User: What surface does this antibody Fv cover on its target, a DUF4176 domain-containing protein from Clostridiaceae?

Target sequence: MELLPLGSIVILKGGFKKLMIIGRKIVQGENKEFYDYLGCLYPEGDIGEEYKFIFNNKDVDKIIFRGYEDEEDEAFKKAIDRIKDIDI

Starting Fv: VH: QVQLVQSGAEVKKPGASVKVSCKASGYSSPNDYDHWVRQAPGQGLEWMGYIVLKFDRKKYHQNFKDRVTMTRDTSISTAYMELSRLRSDDTAVYYCARSSPPVHPAFTADYWGQGTTVTVSS VL: DIVMSQSPSSLSASVGDRVTITCKSSQSLTLPGLVFILLAWYQQKPGKSPKLLIYWASNRASGVPDRFSGSGSGTDFTLTISSLQPEDFATYYCQQSVKGITFGQGTKLEIK

Predicted structure:
């Protein structure tokens, strides 16, 4: 399962408000669940915790803009895959 | 498409506690805010607080902070509101309501339960 | 708390009338850094749960007829029903969500 790059702009299933991806592989709650993304409102940005959302690839309806990708992003994705395989 | 179904009416004595349940059917996400709002007979709407799974957040209105506990059991898609040390002026219909961001990011309640009547009398 | 004051408290009108209900907040609901206004309107019929009509001051919720419109900014907001229908007799509440949540005291719309 391939993560979208930081700065990607998406619309979630059932919604019409654009979100910008500002974080990836979020561990949340006492149950320690993983979520693929942390998003903030586009174009507002990070205006507080009430306006940031956690979600997964399966929740994405549309990709409006695919963010910047380079060798560092690829290295991050490989590191995250390694951690997921080991830490289970 | 989300339906919120609340537990049945309750009659309590002053000083007791009440715990109202709100079961969601349909889609849920960690971003869903479960609000509790009450309405005394012939009165307007009074927000009590919310619980949300993301960032493990709760927020209670100051008027209820010392007496209310909001919890959630995700395994059965159910939110709870418990109000302790009941008084006669707690007699009201208690609603659960859900905000489903990011479509409505600012606590706009898209879905409402049917209400639970709580009567506090001696 | 941000106090929300509605006017009038009650209103009698006939089918076909244009109806305007106002809501005034004790603090501005138009904040720096937000492109939308955290003000909503709800309809509640007797014995029923509230129903969302308007969010972000002027956006109609899904399934809400276009005779309902919202407007305003800062501290002054209005809900307008352009041509009143029999099913519109209800109590209407405004709501802010800038700082916690507060509702207006309600406006009861009655048939004349």
């Amino acid at each position: 399962m391939e993560l979208l790059p930081l700065g990607s702009i998406v619309i979630l299933k059932g919604g019409f408000k654009k979100l910008m991806i500002i974080g990836r592989k979020i561990v949340q709650g006492e149950n320690k669940e993983f979520y693929d993304y942390l998003g903030c409102l586009y174009p507002e940005g990070d205006i507080g915790e009430e306006y940031k959302f956690i979600f997964n690839n399966k929740d994405v309806d549309k990709i409006i803009f695919r963010g910047y990708e380079d060798e560092e992003d690829e290295a991050f994705k490989k590191a995250i895959d390694r951690i997921k395989d080991i830490d289970i | 498409q989300v339906q919120l179904v609340q537990s049945g009416a309750e009659v309590k004595k002053p000083g007791a506690s009440v715990k109202v349940s709100c079961k969601a059917s349909g889609y849920s996400s960690p971003n869903d805010y479960d609000h509790w709002v009450r309405q005394a007979p012939g009165q307007g709407l009074e927000w009590m607080g919310y619980i949300v799974l993301k960032f493990d957040r709760k927020k209670y209105h100051q008027n209820f902070k010392d007496r209310v506990t909001m919890t959630r059991d995700t395994s059965i898609s159910t939110a709870y509101m418990e109000l302790s040390r009941l008084r006669s002026d707690d007699t009201a219909v208690y609603y659960c309501a859900r905000s489903s961001p990011p479509v409505h990011p600012a606590f706009t309640a898209d879905y409402w339960g049917q209400g639970t009547t709580v009567t506090v009398s001696s | 708390d941000i106090v929300m004051s509605q006017s009038p408290s009650s209103l009698s009108a006939s089918v076909g009338d244009r109806v305007t209900i106002t809501c005034k907040s004790s603090q501005s609901l138009t904040l720096p850094g937000l492109v939308f206004i955290l003000l909503a309107w709800y309809q509640q019929k007797p014995g029923k749960s509230p129903k969302l009509l308007i969010y972000w001051a002027s956006n109609r919720a899904s399934g809400v007829p276009d005779r309902f419109s919202g407007s305003g900014s800062g501290t002054d907001f209005t809900l307008t029903i352009s041509s009143l229908q029999p099913e519109d007799f209800a109590t209407y509440y405004c709501q802010q969500s800038v700082k916690g949540i507060t509702f207006g005291q309600g406006t009861k719309l009655e048939i004349k």

Expert: It covers hydrophobic strand residues, including target Leu12, Phe53 and Ile54, and adjoining loops bearing Phe16 and the acidic Glu44, Glu49 and Glu50. Numbering is sequential along each chain, with no antibody scheme. All structures and outcomes here are predictions, untested by experiment.

User: What happens with heavy-chain Pro30Trp and Asn31Ile?

Expert: Pro30 rests against target Tyr35 and Ile54, while Asn31 touches target Phe53 and hydrogen-bonds to the Ile54 backbone. The variant is expected to be a far weaker binder than the start, which remains the baseline. No reliable binding pose emerges. Tryptophan may be too bulky, and isoleucine's side chain cannot hydrogen-bond, but their effects are not separated.

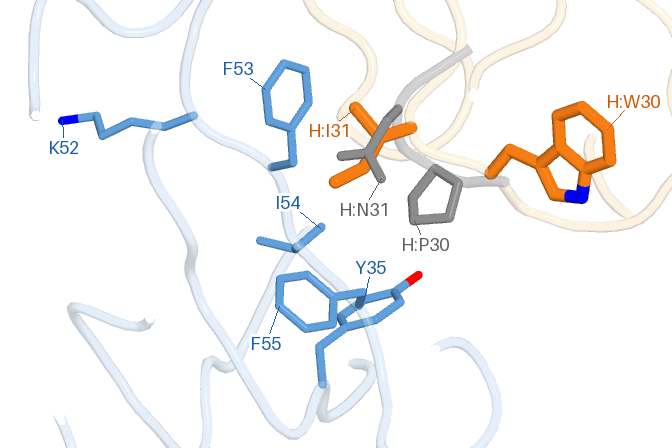
Heavy-chain Pro30Trp and Asn31Ile laid onto the earlier pose, with old side chains gray, new ones orange, and target residues including Tyr35, Phe53 and Ile54 blue. Each close-up shows one of several predicted models, with close polar atoms joined by dashes; the text follows the consensus of the predictions, so the two can differ.

User: And heavy-chain Tyr27Arg, Pro30Asn and Pro102Glu?

Expert: Tyr27 hydrogen-bonds to target Asp59, Pro30 meets target Tyr35 and Ile54, and Pro102 lies on target Leu12, Leu19 and Phe53. The modelled interface deteriorates sharply, and the Fv cannot be placed with confidence. Putting a charged glutamate on a hydrophobic patch is one plausible cause.

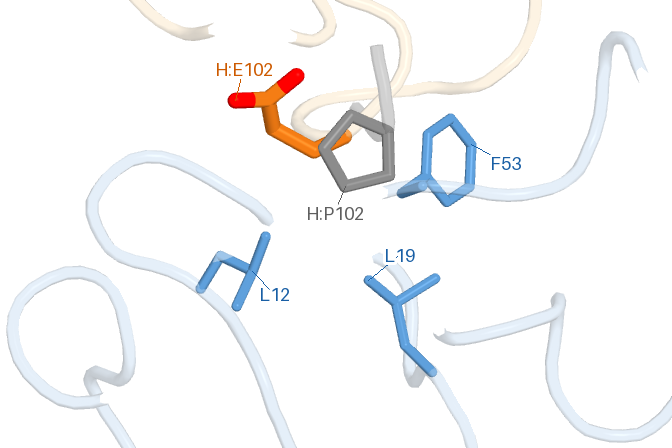
Heavy-chain Pro102Glu beside target Leu12, Leu19 and Phe53.

User: What about heavy-chain Ala106Phe?

Expert: This CDR-H3 alanine has no consistent contact with the target. The swap is expected to enhance affinity and joins the baseline. The new ring reaches target Leu41, Tyr51 and Phe53, probably covering hydrophobic surface that a methyl group leaves open. Light-chain Val35 meanwhile loosens from target Glu44.

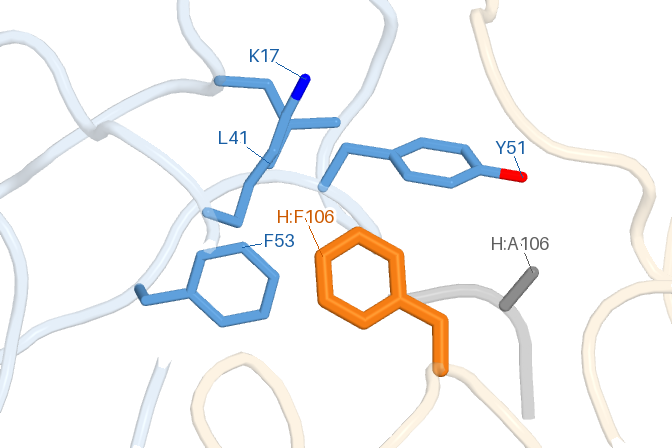
Heavy-chain Ala106Phe among target Lys17, Leu41, Tyr51 and Phe53.

User: How do heavy-chain Asp56Asn and light-chain Val35Thr fare?

Expert: Asp56 only brushes target Gln28, Gly29 and Glu30, and Val35 grazes target Lys17 and Glu44. The pair is predicted to be harmless, without a gain, so the baseline stands. Thr35 hydrogen-bonds to target Lys17 and Glu44 and sits against Pro43, while light-chain Phe36 reaches target Leu41. These added contacts do not explain the flat outcome.

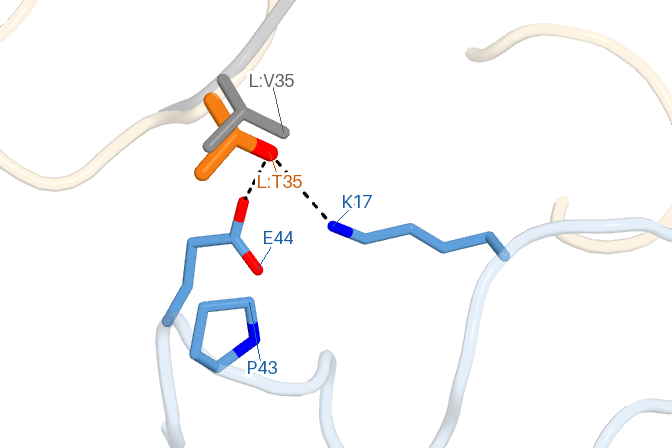
Light-chain Val35Thr beside target Lys17, Pro43 and Glu44.

User: What do heavy-chain Pro30Lys and Asp56Tyr do?

Expert: Pro30 sits on target Tyr35 and Ile54, and Asp56 skims the stretch around target Gln28. This variant is expected to reduce affinity greatly, and it has no dependable pose. A long, charged lysine may suit the proline's nonpolar site poorly, though the tyrosine could also contribute.

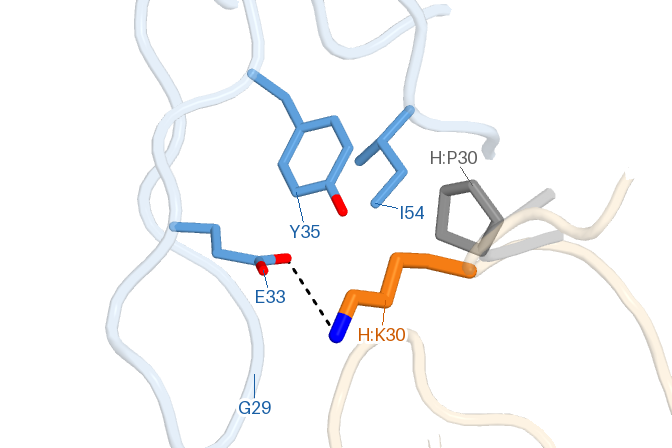
Heavy-chain Pro30Lys near target Glu33, Tyr35 and Ile54.

User: And light-chain Leu31Arg?

Expert: Leu31, in CDR-L1, makes no lasting target contact. Predicted affinity is about unchanged, and the baseline keeps leucine. Arginine lies against target Tyr51 and hydrogen-bonds to it, but heavy-chain Tyr50 loses its bond to target Glu50, so the two effects may cancel.

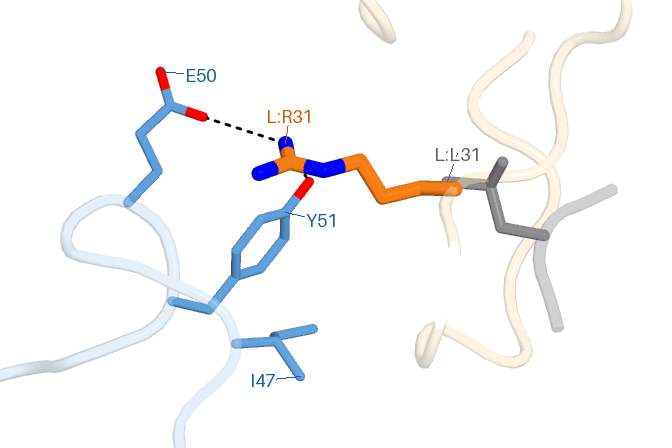
Light-chain Leu31Arg with target Ile47, Glu50 and Tyr51.

User: What follows from heavy-chain Phe106Arg?

Expert: Phe106 covers target Leu41, Tyr51 and Phe53. Replacing it is predicted to be harmful. Arginine finds no stable partner, and heavy-chain Pro102 leaves target Leu19, although heavy-chain Pro105 gains target Lys17. The patch seems to need a nonpolar surface as well as reach.

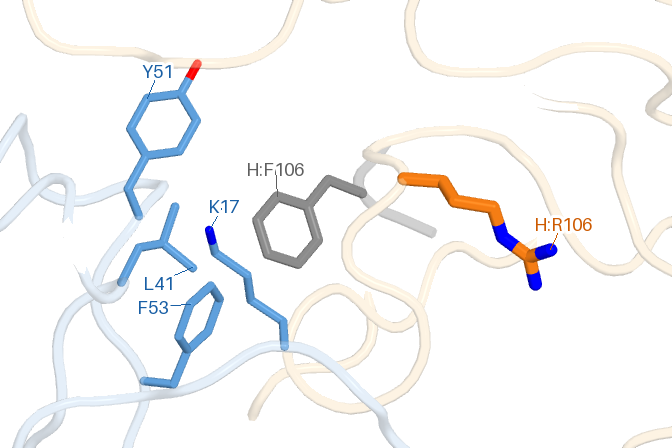
Heavy-chain Phe106Arg with target Lys17, Leu41, Tyr51 and Phe53.

User: How about heavy-chain Pro101Phe with Phe106Val?

Expert: Pro101 touches target Phe53, which Phe106 also covers along with target Leu41 and Tyr51. A weaker binder is expected. Phe101 adds target Leu12, while Val106 meets target Glu50, Tyr51 and Phe53 but misses Leu41. Heavy-chain Pro102 also shifts off target Leu19 and Phe53. Valine may be too short to replace the ring, though this pair cannot establish that.

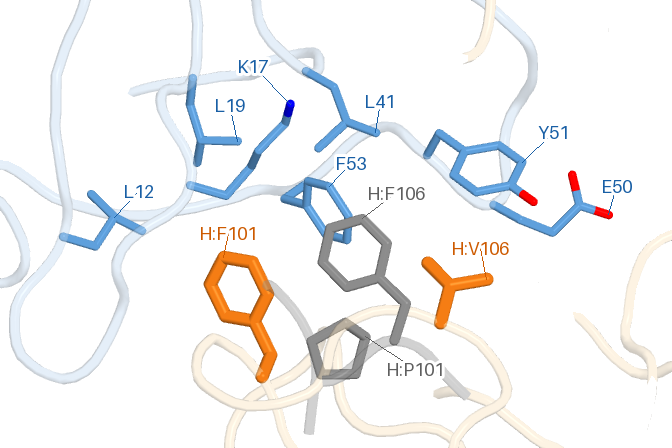
Heavy-chain Phe106Val and Pro101Phe among target Leu12, Leu41, Tyr51 and Phe53.

User: What about light-chain Gly33Asp with Val35Thr?

Expert: Both old residues graze target Glu44, and Val35 also brushes target Lys17. The modelled interface improves, and both swaps enter the baseline. Thr35 again hydrogen-bonds to target Lys17 and Glu44, its hydroxyl offering what valine's methyl cannot. Asp33 only skims target Glu44 and Ile47, while heavy-chain Lys54 gains a bond to the target Glu49 backbone. Since threonine brings no net gain alongside heavy-chain Asp56Asn, its partner appears to matter; aspartate may restrain the loop more than glycine does.

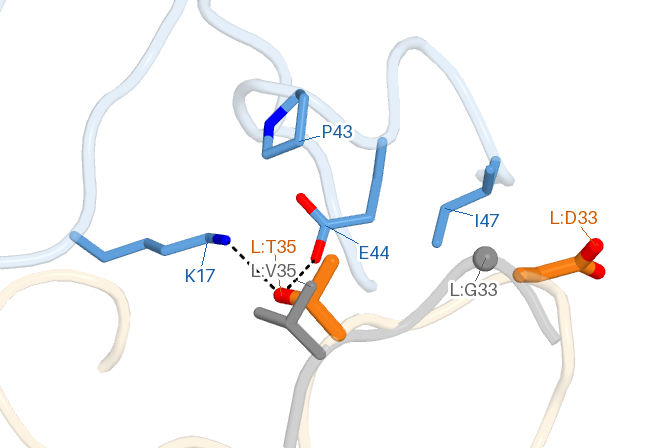
Light-chain Val35Thr and Gly33Asp beside target Lys17, Pro43, Glu44 and Ile47.

User: And heavy-chain Phe55Lys with light-chain Thr35Tyr?

Expert: Phe55 nestles among target Leu38, Glu49, Lys52 and Ile54, and Thr35 bonds to target Lys17 and Glu44. The combination is predicted to be very harmful, leaving no trustworthy pose. Lysine probably sacrifices the ring's packing, and tyrosine may overfill the threonine site; either could be responsible.

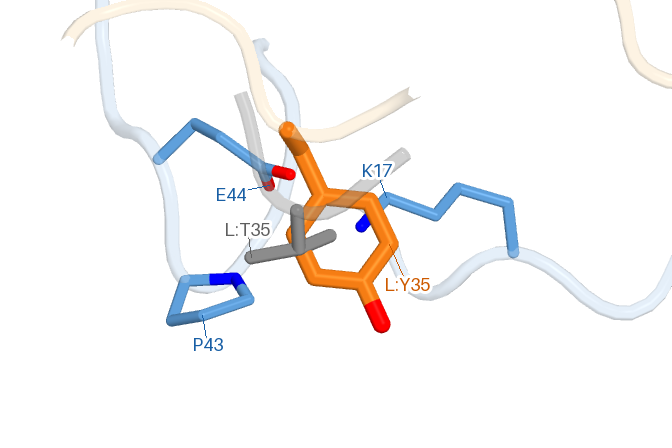
Light-chain Thr35Tyr laid onto the earlier pose, with target Lys17, Pro43 and Glu44.

User: What comes of heavy-chain Pro30Leu and Phe55Trp?

Expert: Pro30 contacts target Tyr35 and Ile54, and Phe55 meets that same isoleucine plus target Leu38, Glu49 and Lys52. The swaps are expected to reduce affinity. Leu30 keeps the proline's partners. Trp55 hydrogen-bonds to target Gln28 but loses Ile54, and neighbouring heavy-chain Leu53 and Lys54 each lose a hydrogen bond. The larger ring may displace CDR-H2, although leucine could share the blame.

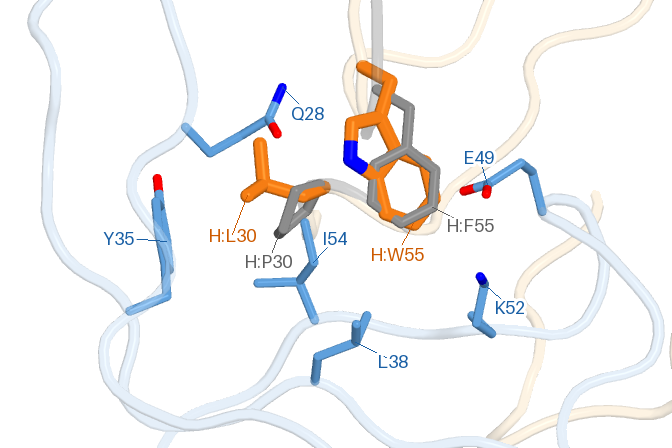
Heavy-chain Phe55Trp and Pro30Leu with target Gln28, Tyr35, Leu38 and Ile54.

User: How does heavy-chain Arg57Tyr fare?

Expert: Arg57 forms salt bridges with target Glu49 and Glu50. With tyrosine, the modelled interface deteriorates badly. The ring holds no steady contact, heavy-chain Lys54 and Phe55 lose contacts too, and heavy-chain Asp56 ends up near the like-charged target Glu30. The positive charge probably helps anchor CDR-H2 against the acidic loop.

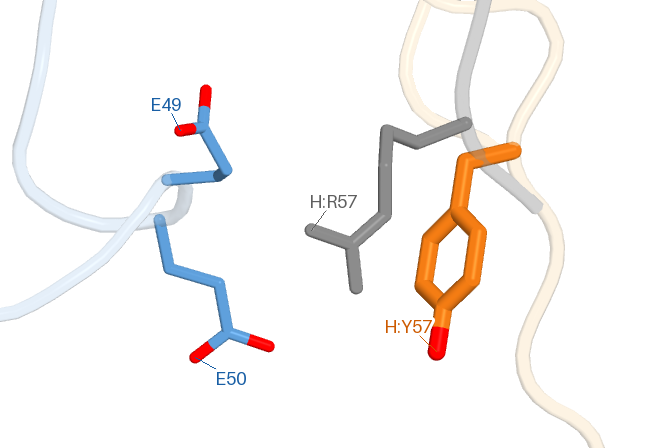
Heavy-chain Arg57Tyr with target Glu49 and Glu50.

User: And heavy-chain Arg57Lys?

Expert: The same two salt bridges are at stake. This swap is predicted to be harmless but no better, so arginine stays. Lysine pairs with target Glu49 alone, suggesting that a flexible positive side chain is sufficient here.

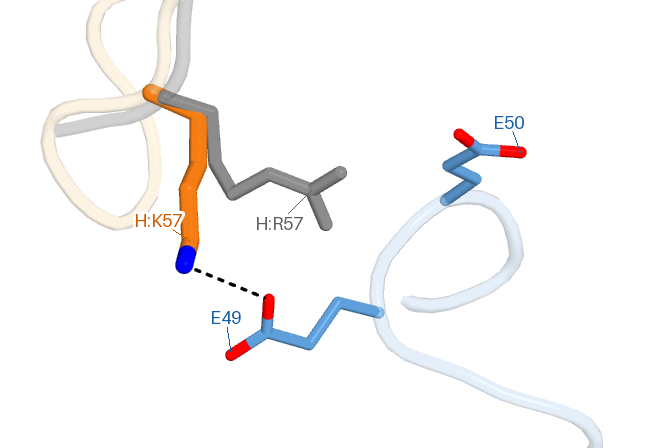
Heavy-chain Arg57Lys with target Glu49 and Glu50.

User: What about heavy-chain Pro101Phe and Val103Lys with light-chain Leu31Arg?

Expert: Pro101 touches target Phe53, Val103 meets target Leu12 and Gly14, and Leu31 has no regular partner. The variant is expected to be a stronger binder and becomes the baseline. Phe101 spans target Leu12 and Phe53, Arg31 bonds to target Tyr51, and Lys103 merely grazes target Gly14. Heavy-chain Pro102 moves onto target Gly14 and Gly15, and heavy-chain Pro105 reaches target Phe53. Phe101 may pay off when heavy-chain Phe106 is retained, but no single swap can take the credit.

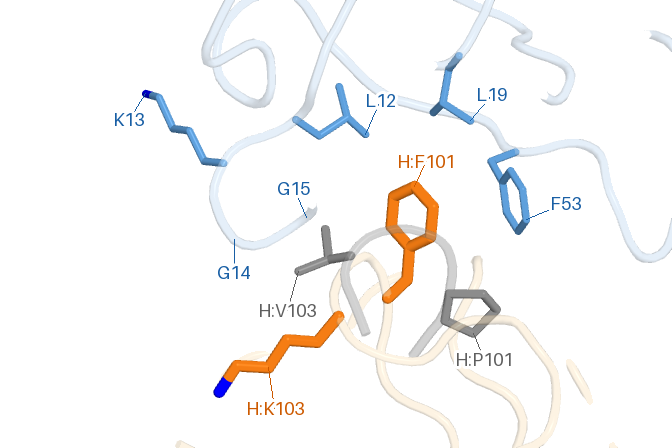
Heavy-chain Val103Lys and Pro101Phe near target Leu12, Gly14, Gly15 and Phe53.

User: What happens with heavy-chain Phe107Leu and light-chain Phe36Tyr?

Expert: Phe107 leans on target Glu50, and Phe36 on target Lys17 and Leu41. The modelled interface holds level, and neither swap is kept. Leu107 scarcely reaches target Glu50, and Tyr36 retains only target Lys17. Gains elsewhere, including a bond from heavy-chain Lys54 to the target Glu50 backbone, may compensate.

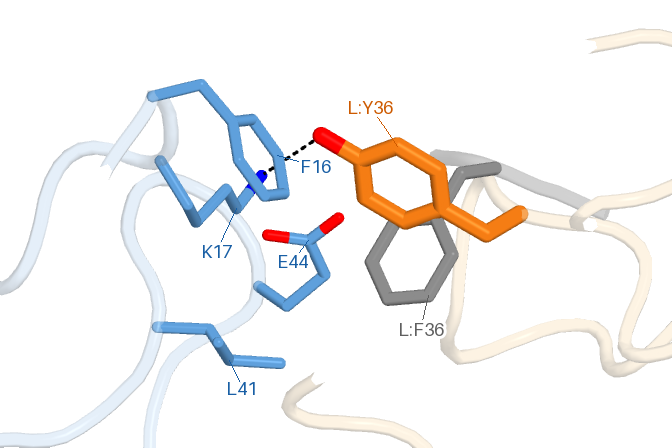
Light-chain Phe36Tyr among target Phe16, Lys17, Leu41 and Glu44.

User: And heavy-chain Lys54Arg with light-chain Tyr55Arg?

Expert: Lys54 hydrogen-bonds to the target backbone at Glu49 and Lys52 and touches Ile54, while the framework Tyr55 rests on target Phe16. A much weaker binder is expected. Both arginines keep the packing partners, but those hydrogen bonds vanish. Heavy-chain Phe55 loses target Leu38 and Lys52, and heavy-chain Arg57 switches from target Glu49 to Glu50. The broader Arg54 may unseat CDR-H2, though losing the light-chain ring could matter too.

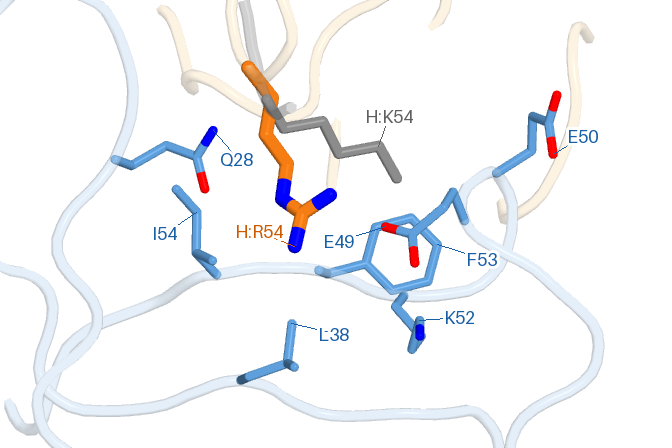
Heavy-chain Lys54Arg near target Glu49, Glu50, Lys52 and Ile54.

User: How about heavy-chain Phe55His with light-chain Arg31Met and Asn59Tyr?

Expert: Phe55 lies against target Leu38, Glu49, Lys52 and Ile54, Arg31 bonds to target Tyr51, and Asn59 brushes target Phe16. Together the swaps are predicted to be harmful. Tyr59 settles on target Phe16, but Met31 loses contact, His55 only grazes target Gln28, and two CDR-H2 links to target Glu49 disappear. The smaller, more polar histidine is a likely contributor.

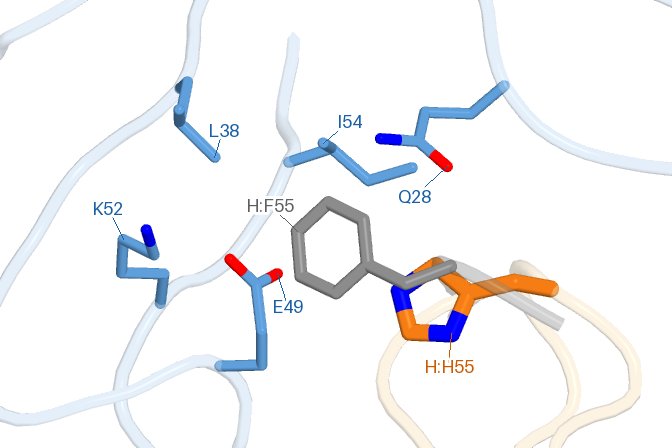
Heavy-chain Phe55His with target Gln28, Leu38, Glu49, Lys52 and Ile54.

User: What do heavy-chain Leu53Gly and Lys54Ala do?

Expert: Leu53 bonds through its backbone to target Gln28, and Lys54 to the target backbone at Glu49 and Lys52. Little change in affinity is expected, and the baseline stays. Ala54 still touches target Ile54. Heavy-chain Phe55 shifts toward target Ile26 and Gln28, and heavy-chain Arg57 rests against target Glu49 without its salt bridge. With smaller residues, the loop apparently trades polar bonds for other packing.

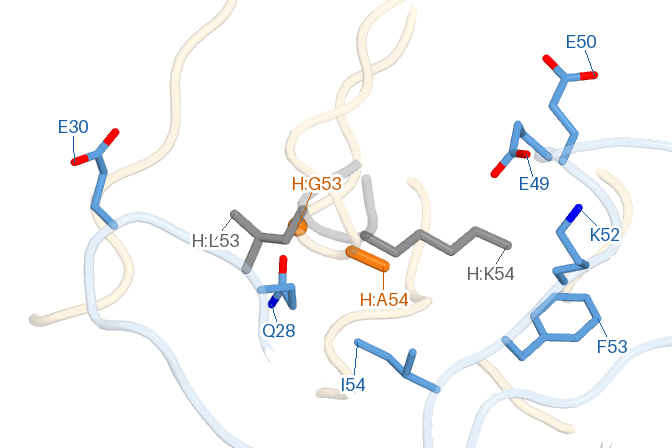
Heavy-chain Lys54Ala and Leu53Gly near target Gln28, Glu49, Lys52 and Ile54.

User: Which design ranks highest overall?

Expert: The one carrying heavy-chain Pro101Phe, Val103Lys and Ala106Phe with light-chain Leu31Arg, Gly33Asp and Val35Thr. Its interface is confidently modelled, and it is expected to be a far stronger binder than the start.

Its sequence: VH: QVQLVQSGAEVKKPGASVKVSCKASGYSSPNDYDHWVRQAPGQGLEWMGYIVLKFDRKKYHQNFKDRVTMTRDTSISTAYMELSRLRSDDTAVYYCARSSFPKHPFFTADYWGQGTTVTVSS VL: DIVMSQSPSSLSASVGDRVTITCKSSQSLTRPDLTFILLAWYQQKPGKSPKLLIYWASNRASGVPDRFSGSGSGTDFTLTISSLQPEDFATYYCQQSVKGITFGQGTKLEIK

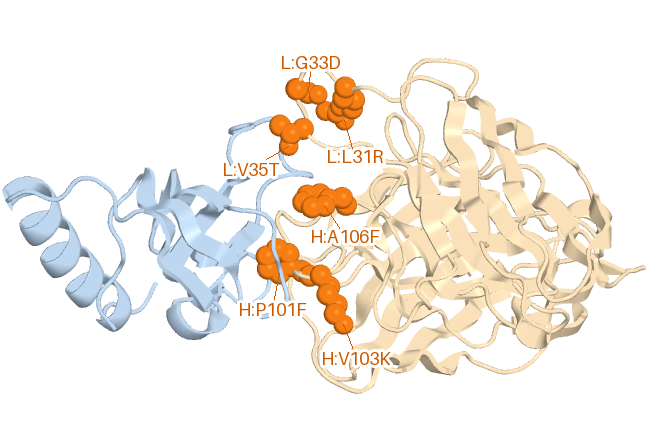
The whole final complex, with the target pale blue, the binder pale orange and side chains that differ from the start as orange spheres.

User: What does this target want from a binder?

Expert: The predictions favor aromatic CDR-H3 side chains over the hydrophobic patch around target Phe53. Heavy-chain Phe106 has the clearest support, while Phe101 is supported only in combination. In CDR-H2 they favor phenylalanine at heavy-chain 55 and arginine or lysine at 57, facing target Glu49 and Glu50. In CDR-L1 they favor the small, hydrogen-bonding light-chain Thr35 beside target Lys17 and Glu44, accompanied by light-chain Asp33.

They argue against arginine at heavy-chain 106 and tyrosine at 57. Less directly, because the swaps come in groups, they discourage replacing heavy-chain Pro30, putting an acid at heavy-chain 102, and adding bulk at heavy-chain 54 or 55 or light-chain 35.